# Changing a minibinder against CD209 antigen-like protein E

The target is CD209 antigen-like protein E from Cyprinoidei.

Target sequence: MKNWSDSRQFCRDHGADLVIIKSKEKQSRVYSFIKENMGVSVWIGLSDIEIEGNMKWVDNSPLKEGFWLKGEPNDNGGNEDCVLMNTNPDLNNWNDISCSEKGRILCE

Starting minibinder: MTEAQKKFFAEIDRLYAKAKRAFAKSGDDIEPKLNVAFPYQLQIDALEDIGKEHPELAGLARQYKEKTKKMKAEVLASIAEVRKARSQ

Structure prediction before any mutation:
Amino acid sequence: MKNWSDSRQFCRDHGADLVIIKSKEKQSRVYSFIKENMGVSVWIGLSDIEIEGNMKWVDNSPLKEGFWLKGEPNDNGGNEDCVLMNTNPDLNNWNDISCSEKGRILCE
Amino acid sequence: MTEAQKKFFAEIDRLYAKAKRAFAKSGDDIEPKLNVAFPYQLQIDALEDIGKEHPELAGLARQYKEKTKKMKAEVLASIAEVRKARSQ
Repeated sequence: MKNWSDSRQFCRDHGADLVIIKSKEKQSRVYSFIKENMGVSVWIGLSDIEIEGNMKWVDNSPLKEGFWLKGEPNDNGGNEDCVLMNTNPDLNNWNDISCSEKGRILCE
Repeated sequence: MTEAQKKFFAEIDRLYAKAKRAFAKSGDDIEPKLNVAFPYQLQIDALEDIGKEHPELAGLARQYKEKTKKMKAEVLASIAEVRKARSQ
């Protein structure tokens, strides 16, 4: 398990990047893979590292619609936030947490 | 085929080469293997979609899909072997 930045670097070292999810169809496919093959939460390629409070995908596109857990995002602490997708069967299962936390890696 | 369709299949061929290198480097590490299998799954899904949307490509899409499924199965079998060894 790695923090968000190290997880991103792992993907980039393999010619990939962290997973991007911009549609409900993609969210469902990613969830199904995680549930079937991993059973754990994963980092996705979404953070506010460049501009605090402004979530942006690793392809530099802005976040439009997210698949957040009820009550998320809720951290206004002003620190870097990165997005973890958990295994909750409700397809609204993203959580914003500190980028220094450790998570599993999913590259595409 | 259109230029976009040619590009789609060329990217799949590029993925095969990239995935083979990553799988060869993975050793006994499950996480790198999962990260080879996941792009294969996305590719299988995309091939299914293009076959539905463009019936004239259904045969070609099916050939690519079967090859990708075989490659993914090889990676998943390797994951299963590592998990089995760790549980013994």

Every structure here is computed rather than measured, and each shift in binding reflects how a prediction model rates that mutant's interface.

## Helix 2 and the target's C-terminal end

The first mutant combines E31A, L34Y, F38E and D49T, and is a far poorer predicted binder than the starting design. Originally, the binder's Glu31 hydrogen-bonds to the backbone of target Ile105, Leu34 rests on target Phe33, Asn37 and Met38, and Asp49 forms a salt bridge with target Arg29. Binder Phe38 lies against target Val19, Val30, Phe33, Leu106 and Glu108. The mutant has no reliable pose. Putting a charge into that mostly oily patch is a plausible cause, but the four changes cannot be separated.

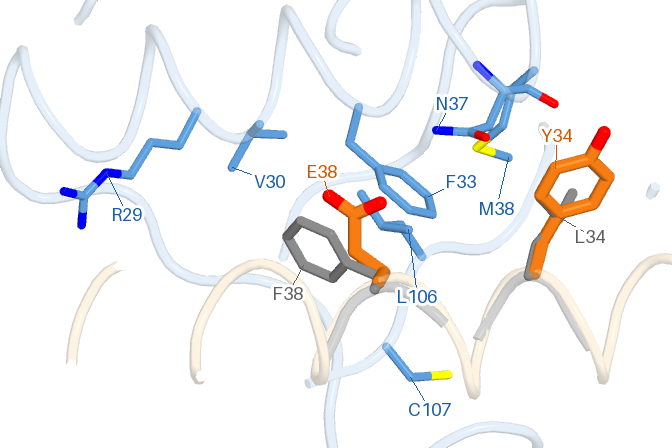
F38E and L34Y overlaid on the earlier pose near target Val30, Phe33, Met38 and Leu106, with old side chains gray, new ones orange and target residues blue. These views use one predicted model apiece and draw its polar contacts as dashes; the text goes by what most predictions agree on, which may be fewer bonds.

E31L alone is predicted to destabilize the complex. The binder's Glu31 both leans on target Ile105 and hydrogen-bonds to its backbone. A leucine side chain can pack but cannot make that bond, which may be why the model no longer places the binder with confidence.

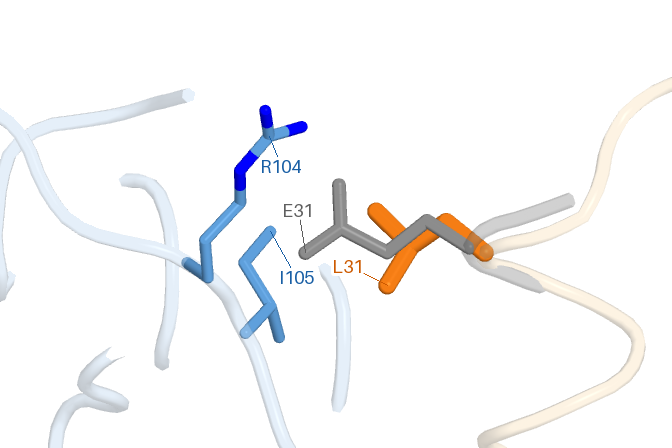
E31L beside target Arg104 and Ile105.

Together, N35Q, F38L, S78V and R86Q score far below the starting design. Binder Asn35 hydrogen-bonds to the backbone of target Ile105 and Cys107, an arrangement that the longer glutamine could upset, while leucine offers less surface than the Phe38 ring. Binder Ser78 and Arg86, in helix 3, have no lasting target contacts. That makes the first two changes the likelier causes, although the pose is too uncertain to tell.

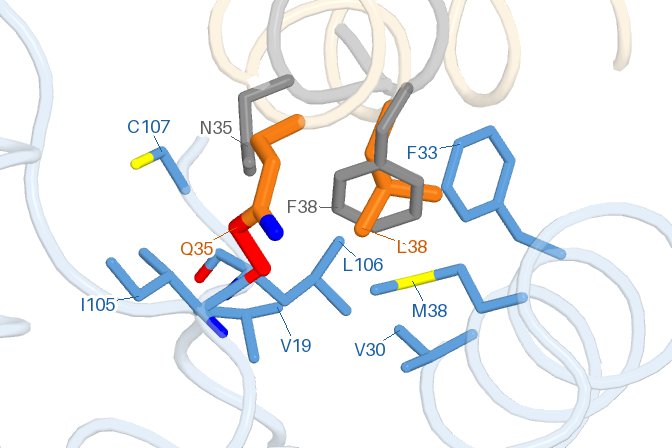
F38L and N35Q with target Val19, Phe33, Ile105, Leu106 and Cys107.

## The margins of the interface

The combination of P32A, Q41I, I50F and R86Q is predicted to bind more weakly. Binder Pro32 only grazes target Phe10, binder Gln41 only grazes target Phe33, and the other two positions make no consistent contact. The mutant lacks a dependable pose, and such sparse contacts do not explain why.

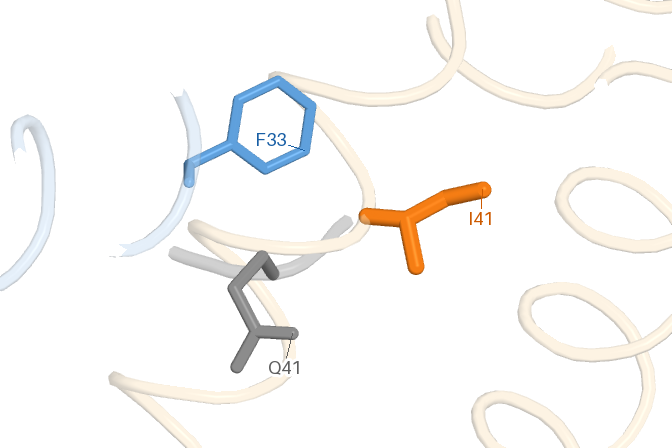
Q41I overlaid on the earlier pose, beside target Phe33.

With I30M, P32S, E48D and I50L, the design is a far better predicted binder, and it becomes the running best. Ser32 brushes target Phe10 as the proline did, and the other three positions have no stable target contact before or after.

The differences appear elsewhere. Binder Glu31 now packs against target Phe10, and binder Phe38 trades target Glu108 for Cys107. Binder Leu34 loses target Phe33, and binder Asn35 loses target Leu106. The changes may adjust how helix 2 sits, but none can be credited alone.

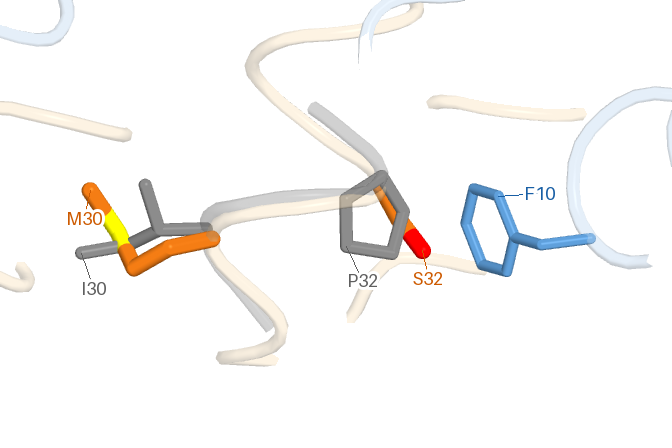
P32S and I30M with target Phe10.

## The hydrophobic patch and its rim

L34I, added to that design, is predicted to bind more tightly and is carried forward. The binder's Leu34 touches target Asn37 and Met38; isoleucine keeps both and also reaches target Phe33. The two side chains are the same size, so the earlier branching of isoleucine probably suits this surface better.

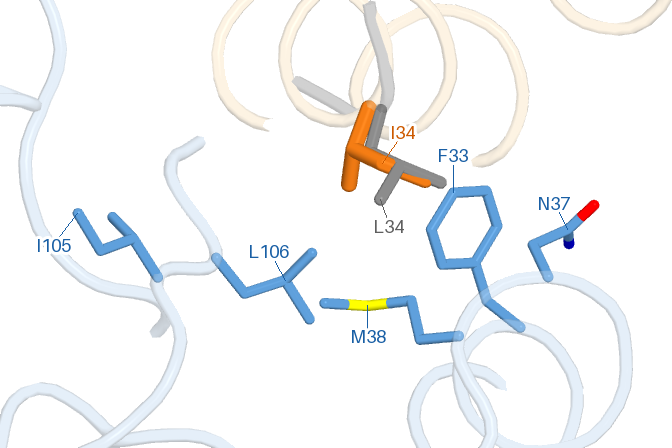
L34I among target Phe33, Asn37 and Met38.

L42Y scores far below the running best. Binder Leu42 lies against target Glu108, whereas tyrosine leaves the binder without a trustworthy pose. The long, rigid ring may be hard to accommodate here.

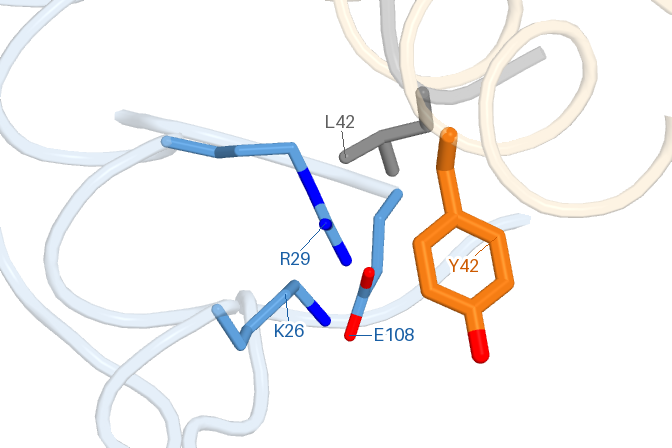
L42Y near target Lys26, Arg29 and Glu108.

P39A is predicted to stabilize the complex, and it joins the running best. The binder's Pro39 makes only glancing contact with target Cys107, and alanine makes no regular contact, so new packing at this position is not the explanation. Proline lacks the backbone NH that helices use for hydrogen bonding. Alanine may therefore steady helix 2 right beside binder Phe38.

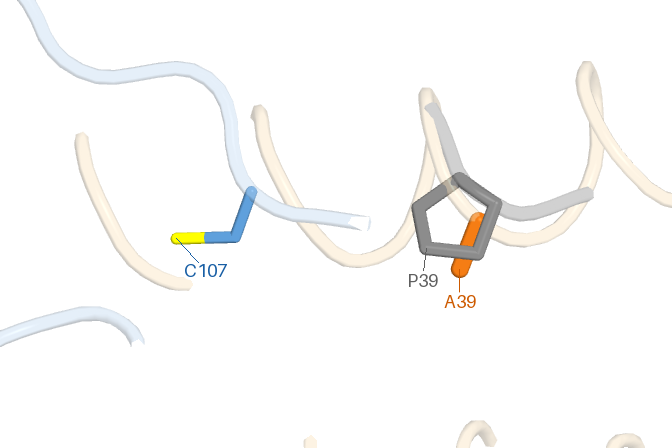
P39A beside target Cys107.

## Target Arg29 and the nearby patch

The model predicts D45E to be very harmful. Binder Asp45 packs against target Arg29 and forms a salt bridge with it. Glutamate keeps the charge and adds just one methylene, yet no convincing pose remains. This suggests that the carboxylate's exact position matters.

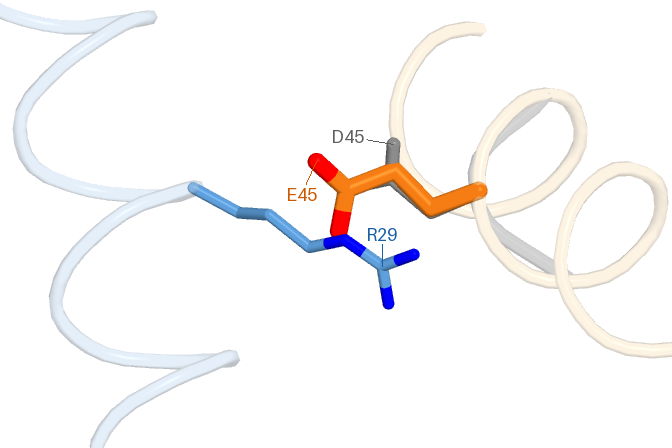
D45E overlaid on the earlier pose, beside target Arg29.

F38I makes a much poorer predicted binder. In the running best, binder Phe38 spans target Val19, Phe33, Leu106 and Cys107; with isoleucine, the binder's placement becomes uncertain. Being hydrophobic is apparently not enough, and a smaller, branched side chain probably cannot cover the same surface as the flat ring.

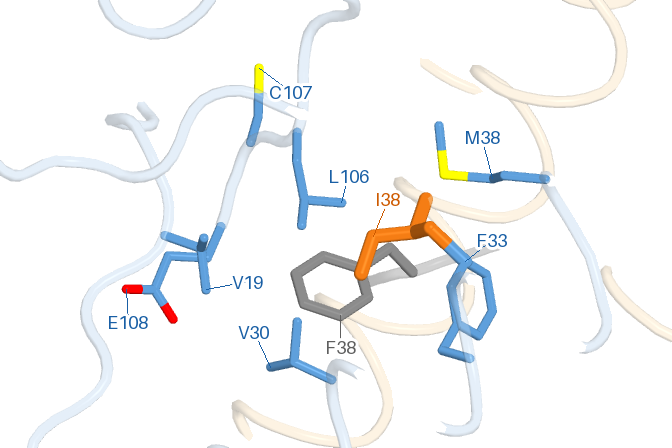
F38I among target Val19, Phe33, Leu106 and Cys107.

D45N is predicted to bind much more weakly. Asparagine still rests against target Arg29, but the salt bridge is gone and the binder shifts position. Glutamate retains the charge of binder Asp45 and asparagine roughly its shape, so the position seems to need both.

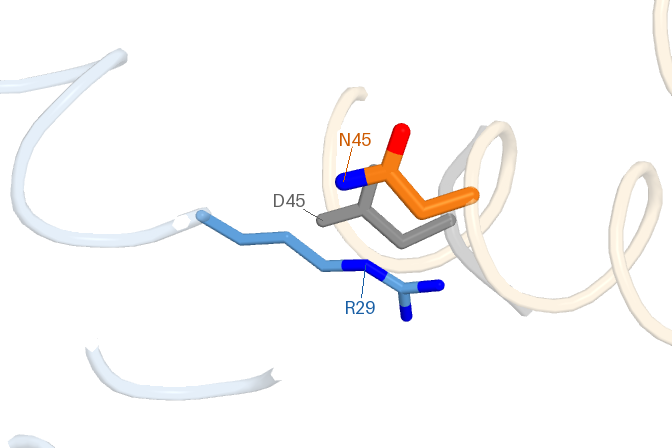
D45N beside target Arg29.

## Contacts along helices 2 and 3 and the loop

A mutant carrying E31Q, A37I, D45T and K72Q is predicted to destabilize the complex severely. In the running best, binder Glu31 forms a salt bridge with target Arg104 alongside its contacts with target Phe10 and Ile105. Neutralizing both Glu31 and Asp45 rules out two salt bridges. Isoleucine also adds bulk where binder Ala37 meets target Phe33, which binder Lys72 only skims. Without a reliable pose the causes stay mixed, though losing Asp45 is costly in both single mutants.

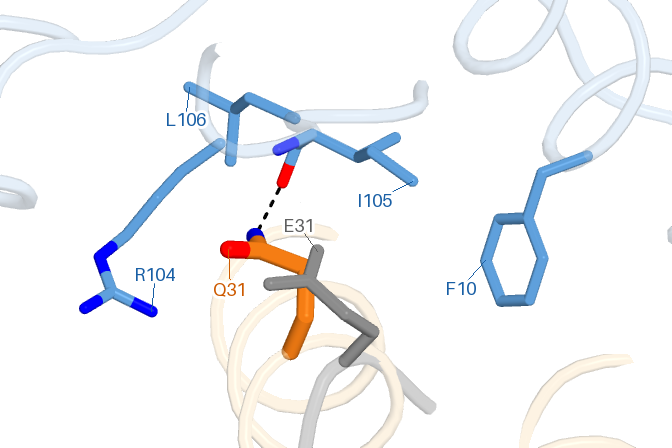
E31Q near target Phe10, Arg104 and Ile105.

D29E, in the binder's loop before helix 2, scores below the running best. Aspartate lightly touches target Phe10, while glutamate holds no contact. Binder Phe23 gains packing against target Phe10, His14 and Cys107. Meanwhile, binder Lys18 loses its hydrogen bond to the backbone of target Gly15, and binder Asn35 loses a contact with target Leu106 that the running best has. The new packing seems not to offset these losses.

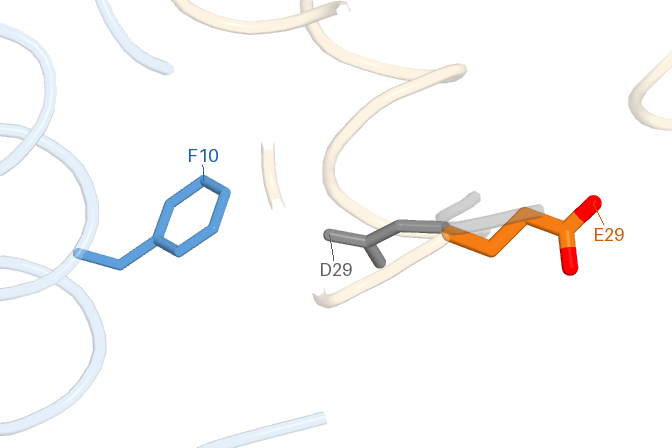
D29E with target Phe10.

## Around target Glu108

Combining S32L, L42F, D49A and K72R gives a far poorer predicted binder with no settled pose. Phenylalanine puts a ring where binder Leu42 meets target Glu108. Alanine gives up the salt bridge from binder Asp49 to target Arg29, though it also removes a negative charge near target Glu25. Binder Ser32 has only faint contact with target Phe10 and His14, as does binder Lys72 with target Phe33. This mutant alone cannot show which change matters.

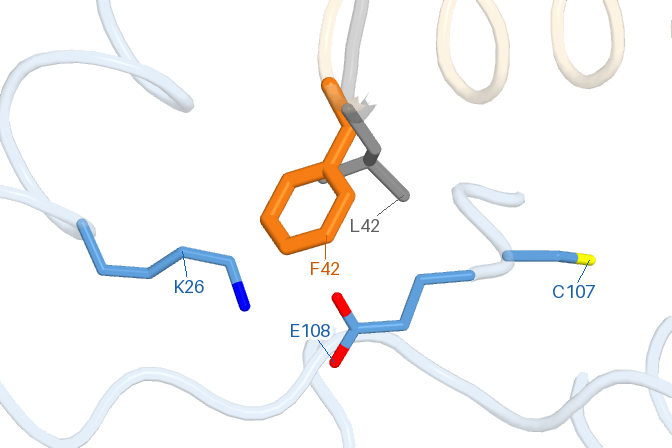
L42F, as part of the combined mutant, near target Lys26, Cys107 and Glu108.

On its own, L42F is predicted to bind far more weakly. Leucine's packing against target Glu108 again gives way to an uncertain pose, so this change could be enough to account for the previous result. It also suggests that tyrosine's trouble lies in the ring rather than the hydroxyl.

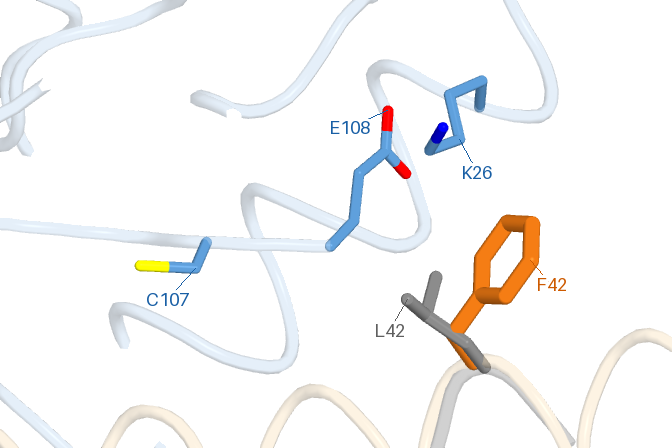
L42F alone, near target Lys26, Cys107 and Glu108.

L42H is predicted to be harmful, though less so than phenylalanine or tyrosine. Histidine keeps a pose but only brushes target Lys26 and Glu108, losing leucine's closer fit against Glu108. The smaller ring may be easier to accommodate while still matching the surface poorly.

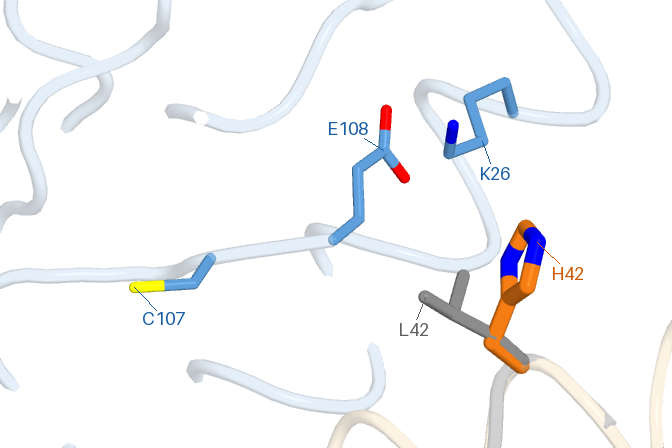
L42H near target Lys26, Cys107 and Glu108.

## What this target wants

The best design overall carries I30M, P32S, L34I, P39A, E48D and I50L. It is a far better predicted binder than the starting design, and its interface is modelled with confidence.

Final minibinder: MTEAQKKFFAEIDRLYAKAKRAFAKSGDDMESKINVAFAYQLQIDALDDLGKEHPELAGLARQYKEKTKKMKAEVLASIAEVRKARSQ

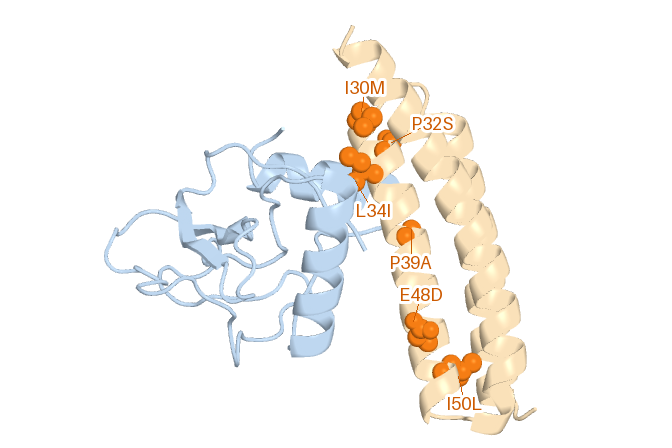
The final complex, with the target pale blue, the binder pale orange and the side chains that differ from the start as orange spheres.

The predictions favor an interface carried by binder helix 2. Its hydrophobic center calls for phenylalanine at 38, covering target Val19, Phe33, Leu106 and Cys107, and isoleucine at 34, against target Phe33 and Met38. Binder Ala37 and Gln41 also meet target Phe33. Leucine is preferred at 42, beside target Glu108, and alanine over proline at 39.

Around that center, the predictions favor precisely placed polar groups. Binder Glu31 pairs with target Arg104 and the backbone of Ile105, and binder Asp45 pairs with target Arg29. Several other binder contacts are retained but never changed in isolation: Asn35 with the backbone of target Ile105 and Cys107, Asp49 with target Arg29, and Lys18 and Arg83 with the backbone of target Gly15 and Asn37, respectively.

The predictions argue against aromatic rings at binder position 42, a smaller aliphatic side chain at 38, leucine at 31, and lengthening Asp29. Above all among the polar contacts, they favor leaving binder Asp45 its length and its charge.